The binding site on archease poses a mixed chemical problem: hydrophobic side chains from a strand and a neighboring helix lie among glutamates and an arginine. A binder must cover the nonpolar surface while accommodating charges of both signs.

Target sequence: MNDYEIIEHTADIGIRAFGDTQKSLFENAAAGMFSLICDPSLVRDAVAFPVSLEAEDRETLLVEWLNELLFLFEARSIIFGRFEVDRISEVRLTATAYGESLDRERHRLMADIKAVTYHMLRVIRTDGRWEATVIFDV

Starting minibinder, 81 residues: RVKLSEETMERIKERLKEYFESDEVDLDNSRKDNLYVFYKKNGELPMIVQIKLKEEDGKIIIKDALIDDDMHRIIKEVLSQ

Computed backbone of the complex, before any changes:
């Protein structure tokens, strides 16, 4: 069973993430987004980023989670490869992301994700399993 | 958004360098009402911590942060000046 799958549609790229819990869904969504940027096997656990977030609903919480990580990648050249959600509700999460300072020669960057969008954004639970579709601006 | 002055940022950085006994401390206050602290203690994993800020009665205070008590006290002291 895949934790996520890549969605490619004309000029758009995204992920469909899955989880047996809301925790694993958010972990797998972050992993999926960064897998578009860099092969995760190339990312070391050399820095830790504990984070706390609040949002108005679950969809917005997912977008805020992904955009927080993307901010650090874009603005501070920190690339992440492993994600652990500690606590999560519909509107709050605490988590830790692990990664390292970007090394453009070693990390061989792939997709250039500019933003996480609300386009086609859905977070649903079907038959006890969580699923989310997230489309990125590239 | 809640923006810290350059002077306040430098004072926080200097106090944390002293606390960690390390020159490896950097700050970023460019996103939302957050202060991000990048630091490394000798022999430990580098850390990035998010500190949520709030303006209350014309003063900037810590709203929420996943940081140890000494970091909290140090930053609170600088913000109160």

None of these binders was made or assayed, so all structures and outcomes are predictions. Initially, the binder's third strand runs along target residues 46 to 52, while its first two strands and the loop between them face the helix. Every substitution is in the binder and is judged against the parent sequence, the best design so far.

## Step 1: F38G+I48P

F38G+I48P scores far below the parent sequence. Binder Phe38 lay against target Leu72 and Arg76, while binder Ile48 made hydrophobic contacts and a backbone hydrogen bond to target Ala48. The variant has no reliable placement. Glycine removes a ring and proline a backbone NH; either could be responsible.

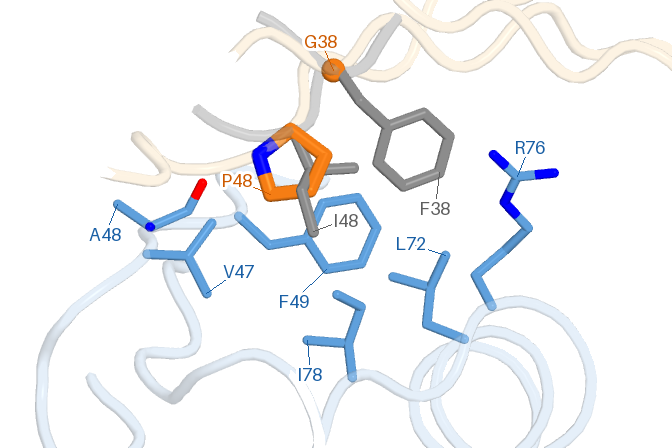
F38G+I48P overlaid on the parent pose, with old side chains gray, new ones orange, and target residues including Ala48, Phe49 and Leu72 blue. Throughout, dashed lines are the polar contacts of just the one model drawn; the discussion ignores those that don't recur across predictions.

## Step 2: R31E

R31E is predicted to be strongly deleterious. Binder Arg31 formed salt bridges with target Glu64 and Glu68 and touched Phe71. Glutamate probably repels that acidic pair, and no convincing complex emerges.

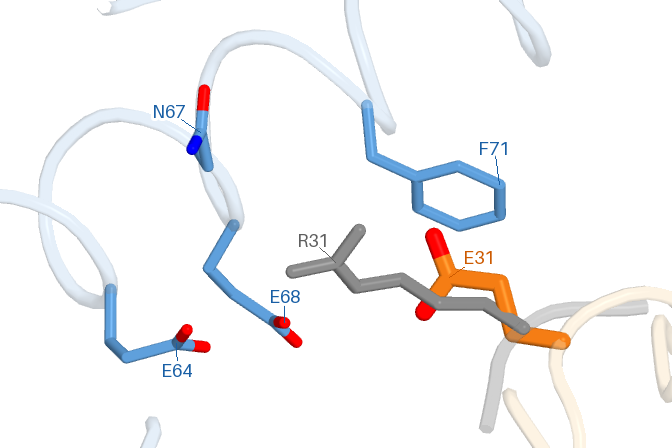
R31E on the parent pose, near target Glu64, Glu68 and Phe71.

## Step 3: R31G+M47R

Predicted binding is much weaker with R31G+M47R. The binder gives up Arg31's salt bridges and the methionine that met target Ala48 and Pro50. Its placement becomes uncertain, and the two effects cannot be separated.

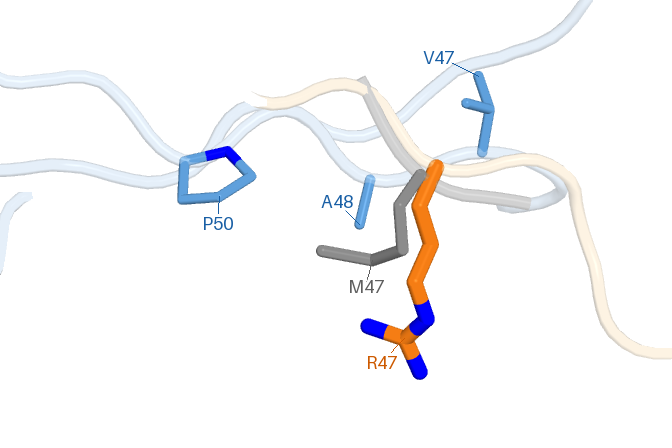
M47R on the parent pose, beside target Val47, Ala48 and Pro50.

## Step 4: F38Q

F38Q is expected to hurt badly, leaving no dependable pose. Polar glutamine is probably a poor replacement for the ring that covered target Leu72 and Arg76.

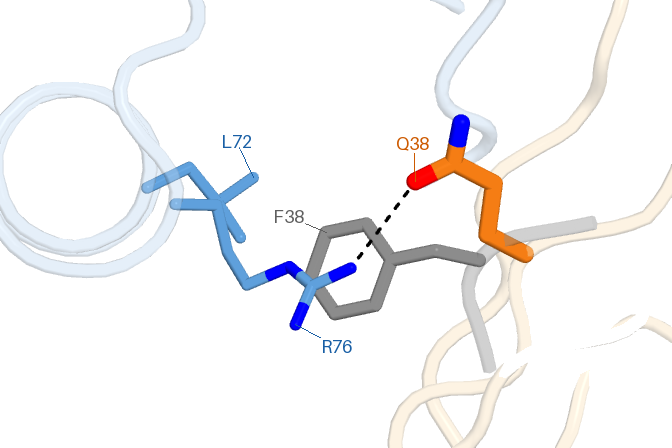
F38Q with target Leu72 and Arg76.

## Step 5: D26I

D26I scores far below the parent sequence. Binder Asp26 paired with target Arg76, whereas the variant cannot be placed with confidence. The cause could be lost charge or the arrival of a branched hydrophobic group.

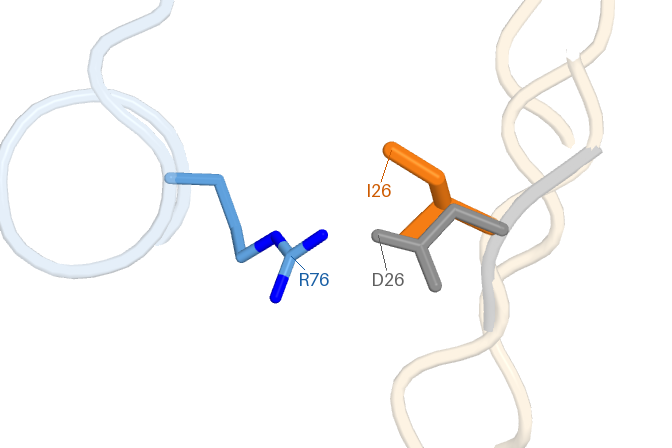
D26I overlaid on the parent pose, near target Arg76.

## Step 6: D28T+Y36F

D28T+Y36F is predicted to be highly deleterious. It removes both the carboxylate that paired with target Arg76 and the hydroxyl that bonded to target Glu68. No clear binding mode remains, and either loss may matter.

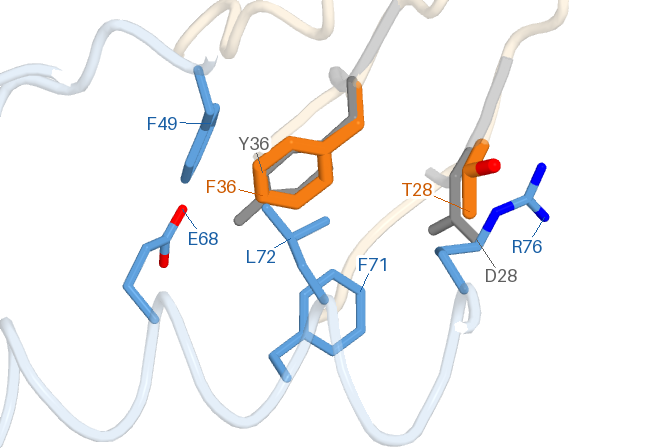
D28T+Y36F on the parent pose, with target Glu68, Phe71 and Arg76.

## Step 7: P46A+V49A

P46A+V49A scores far above the parent sequence and replaces it. Binder Pro46 touched target Val47 and made a backbone hydrogen bond to Ala48, while binder Val49 grazed target Pro50. Both alanines make only marginal contact.

Elsewhere, binder Phe38 and Leu45 reach target Ile78, and binder Gln50 bonds to the backbone of target Ser52, although binder Asp28, Leu45 and Met47 each lose some packing. The third strand may settle more favorably, but neither substitution can take sole credit.

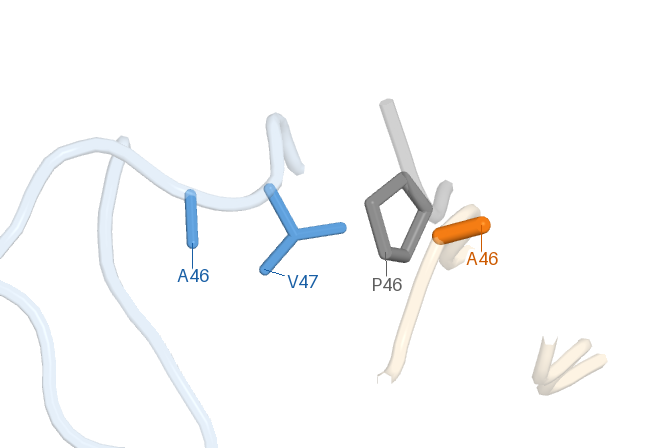
P46A beside target Ala46 and Val47.

## Step 8: I48Y

Predicted binding is weaker with I48Y. In the binder's third strand, isoleucine contacted target Val47, Phe49 and Ile78; tyrosine meets Phe49, Pro50 and Leu72. Neighboring contacts also shift, suggesting that the larger ring disturbs the fit.

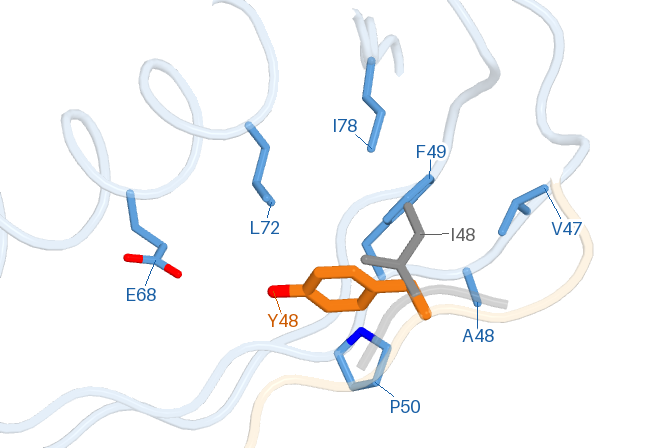
I48Y among target Val47, Phe49, Pro50, Leu72 and Ile78.

## Step 9: Q50F

Q50F is expected to hurt greatly. Binder Gln50 hydrogen-bonded to target Glu68 and the Ser52 backbone, linking helix and strand. Phenylalanine keeps the packing against target Phe49 and Val51 but makes neither bond, which likely explains the drop.

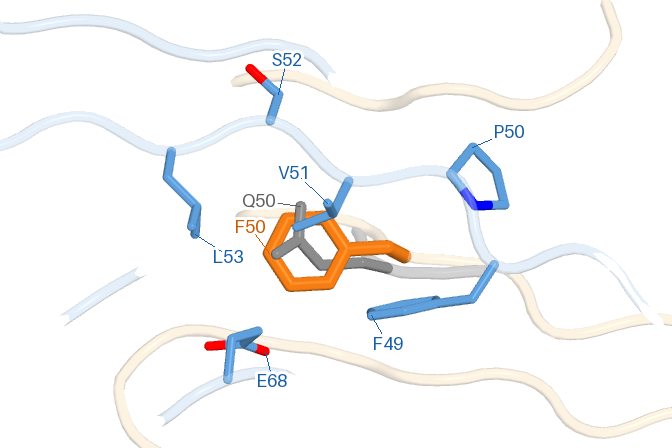
Q50F with target Phe49, Val51, Ser52 and Glu68.

## Step 10: L45F+Q50F

L45F+Q50F also scores far below the parent sequence. Binder Phe45 adds target Phe49 to leucine's contacts with Val47 and Ile78, but binder position 50 again loses its hydrogen bonds. Since Q50F alone is so costly, the effect of L45F remains unclear.

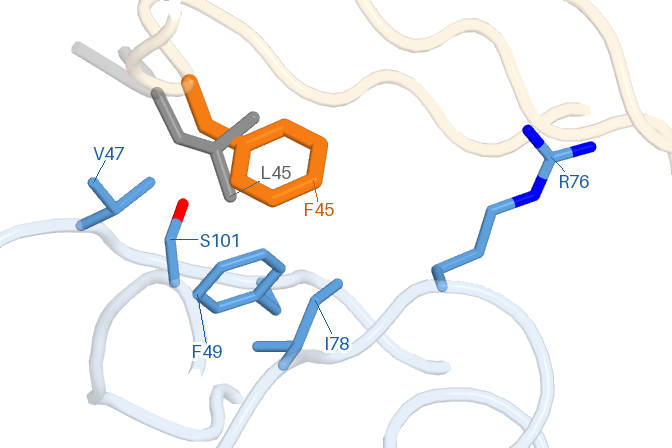
L45F near target Val47, Phe49 and Ile78.

## Step 11: K32Y

With K32Y, predicted binding is much weaker. The binder's loop lysine formed a salt bridge with target Glu64, while tyrosine finds no lasting partner. Binder Arg31 also lets go of that glutamate, so leaving it unpaired may be the penalty.

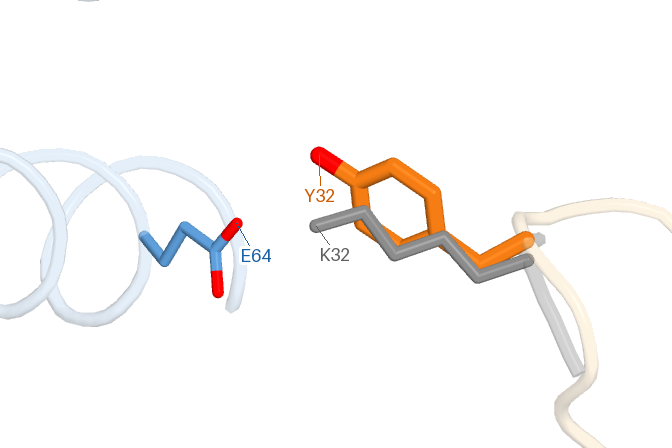
K32Y and target Glu64.

## Step 12: Y36I+K52E

Y36I+K52E is predicted to be severely deleterious. Binder Tyr36 bonded to target Glu68 and rested on Phe71 and Leu72; binder Lys52 bonded to the backbone of target Ser52. The variant lacks a trustworthy pose, perhaps through the lost ring, the added negative charge, or both.

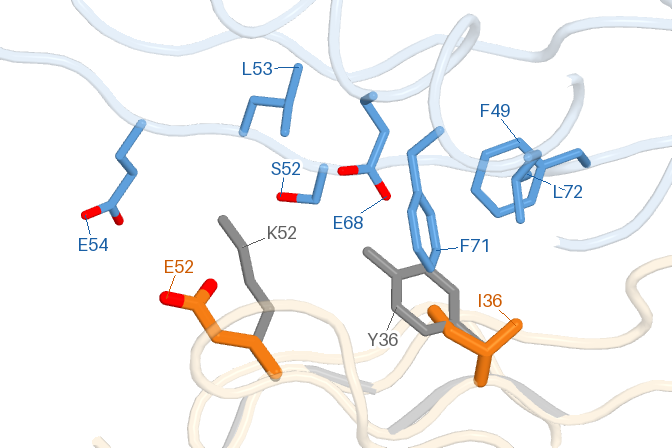
Y36I+K52E on the parent pose, with target Ser52, Glu54, Glu68 and Phe71.

## Step 13: R31Y

R31Y is predicted to be beneficial and joins P46A+V49A in the parent sequence. Arginine's salt bridges disappear, but tyrosine lies against target Glu68 and Phe71 and hydrogen-bonds to the Asn67 backbone. Binder Asp28 also regains packing against target Arg76. Positive charge is evidently dispensable here, perhaps because binder Lys32 still pairs with target Glu64.

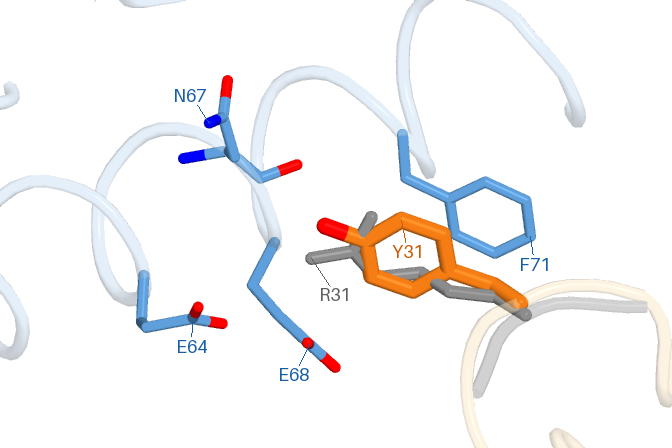
R31Y beside target Glu64, Asn67, Glu68 and Phe71.

## Step 14: Y36L+I48F

Y36L+I48F scores below the new parent sequence. Binder Leu36 only brushes target Phe71 and Leu72 and cannot bond to Glu68. Binder Phe48 trades target Val47 and Ile78 for Pro50 and Leu72, as tyrosine did. Both changes could contribute.

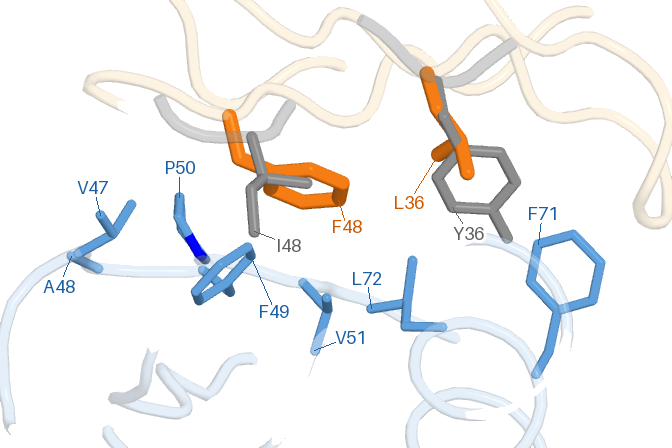
Y36L+I48F among target Val47, Phe49, Phe71 and Leu72.

## Step 15: Q50D

Q50D is expected to hurt. Aspartate still touches target Phe49, but loses both of glutamine's hydrogen bonds and puts negative charge near target Glu68. A new bond from binder Asn34 to that glutamate apparently fails to compensate.

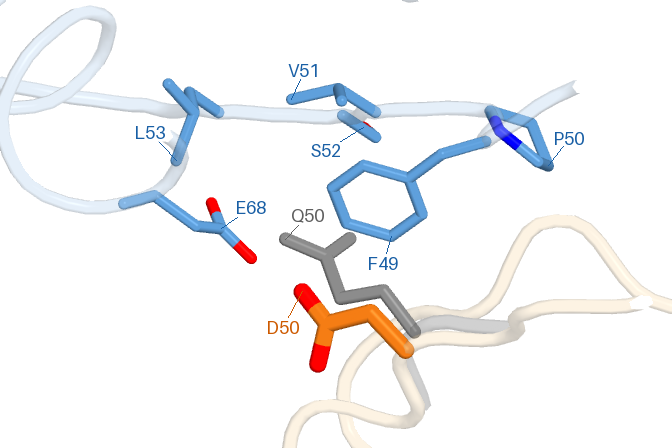
Q50D near target Phe49, Ser52 and Glu68.

## Step 16: Q50T

Q50T weakens predicted binding. Threonine bonds to the backbone of target Pro50, but seems too short to span target Ser52 and Glu68 as glutamine did.

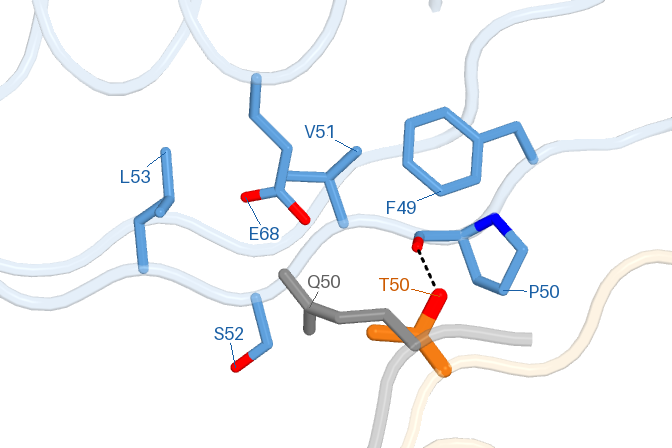
Q50T with target Pro50, Ser52 and Glu68.

## Step 17: D26Q

D26Q is predicted to be neutral and is not kept. The salt bridge to target Arg76 dwindles to a glancing contact. This suggests that D26I suffered from more than lost charge, although the parent sequence has changed since then.

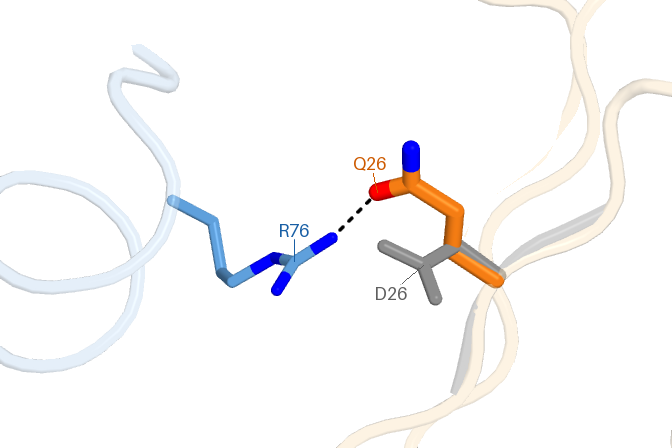
D26Q beside target Arg76.

## Step 18: I67V

I67V scores about level with the parent sequence, which is retained. Neither side chain at this binder loop position makes sustained contact with the target.

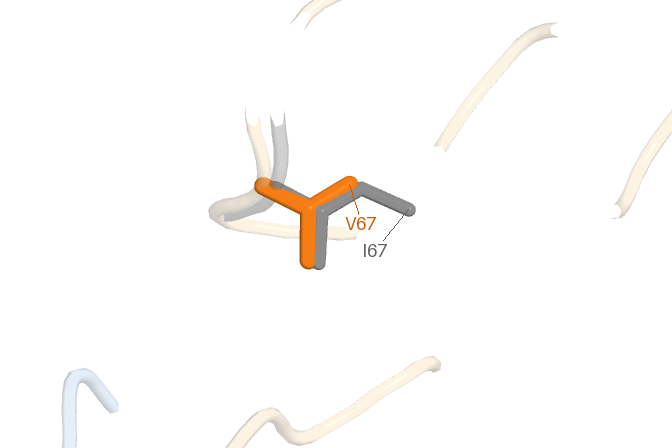
I67V, with no target residue near enough to draw.

## What this target wants

The best design carries R31Y+P46A+V49A, scores far above the start, and has a confidently predicted interface.

Final sequence: RVKLSEETMERIKERLKEYFESDEVDLDNSYKDNLYVFYKKNGELAMIAQIKLKEEDGKIIIKDALIDDDMHRIIKEVLSQ

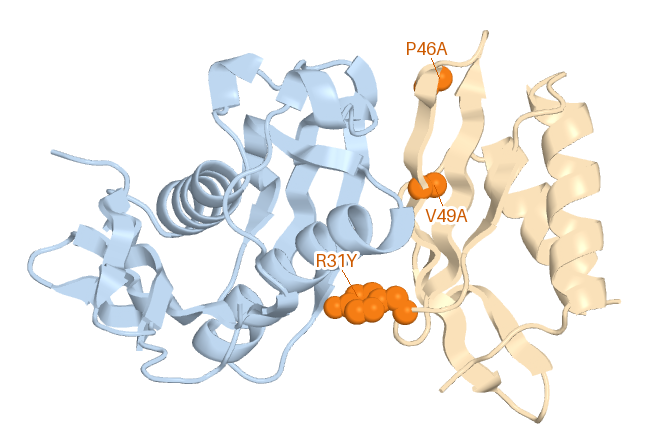
The final complex, with the target pale blue, the binder pale orange, and the R31Y+P46A+V49A side chains as orange spheres.

The predictions favor a hydrophobic center in which binder Phe38, Leu45 and Ile48 cover target Val47, Phe49, Leu72 and Ile78. Alanines at binder positions 46 and 49 are favored as a pair.

Around that center, they favor side chains that both pack and hydrogen-bond: binder Tyr31 and probably Tyr36 against the target helix, and binder Gln50 between target Glu68 and Ser52. Complementary charges complete the modelled interface, with binder Lys32 facing target Glu64, and binder Asp26 and Asp28 facing target Arg76. Glutamine also serves at binder position 26.

In the binder, the predictions argue against acidic residues at 31 or 50, aromatic rings at 32, 48 or 50, a shorter side chain at 50, glutamine at 38, and isoleucine at 26.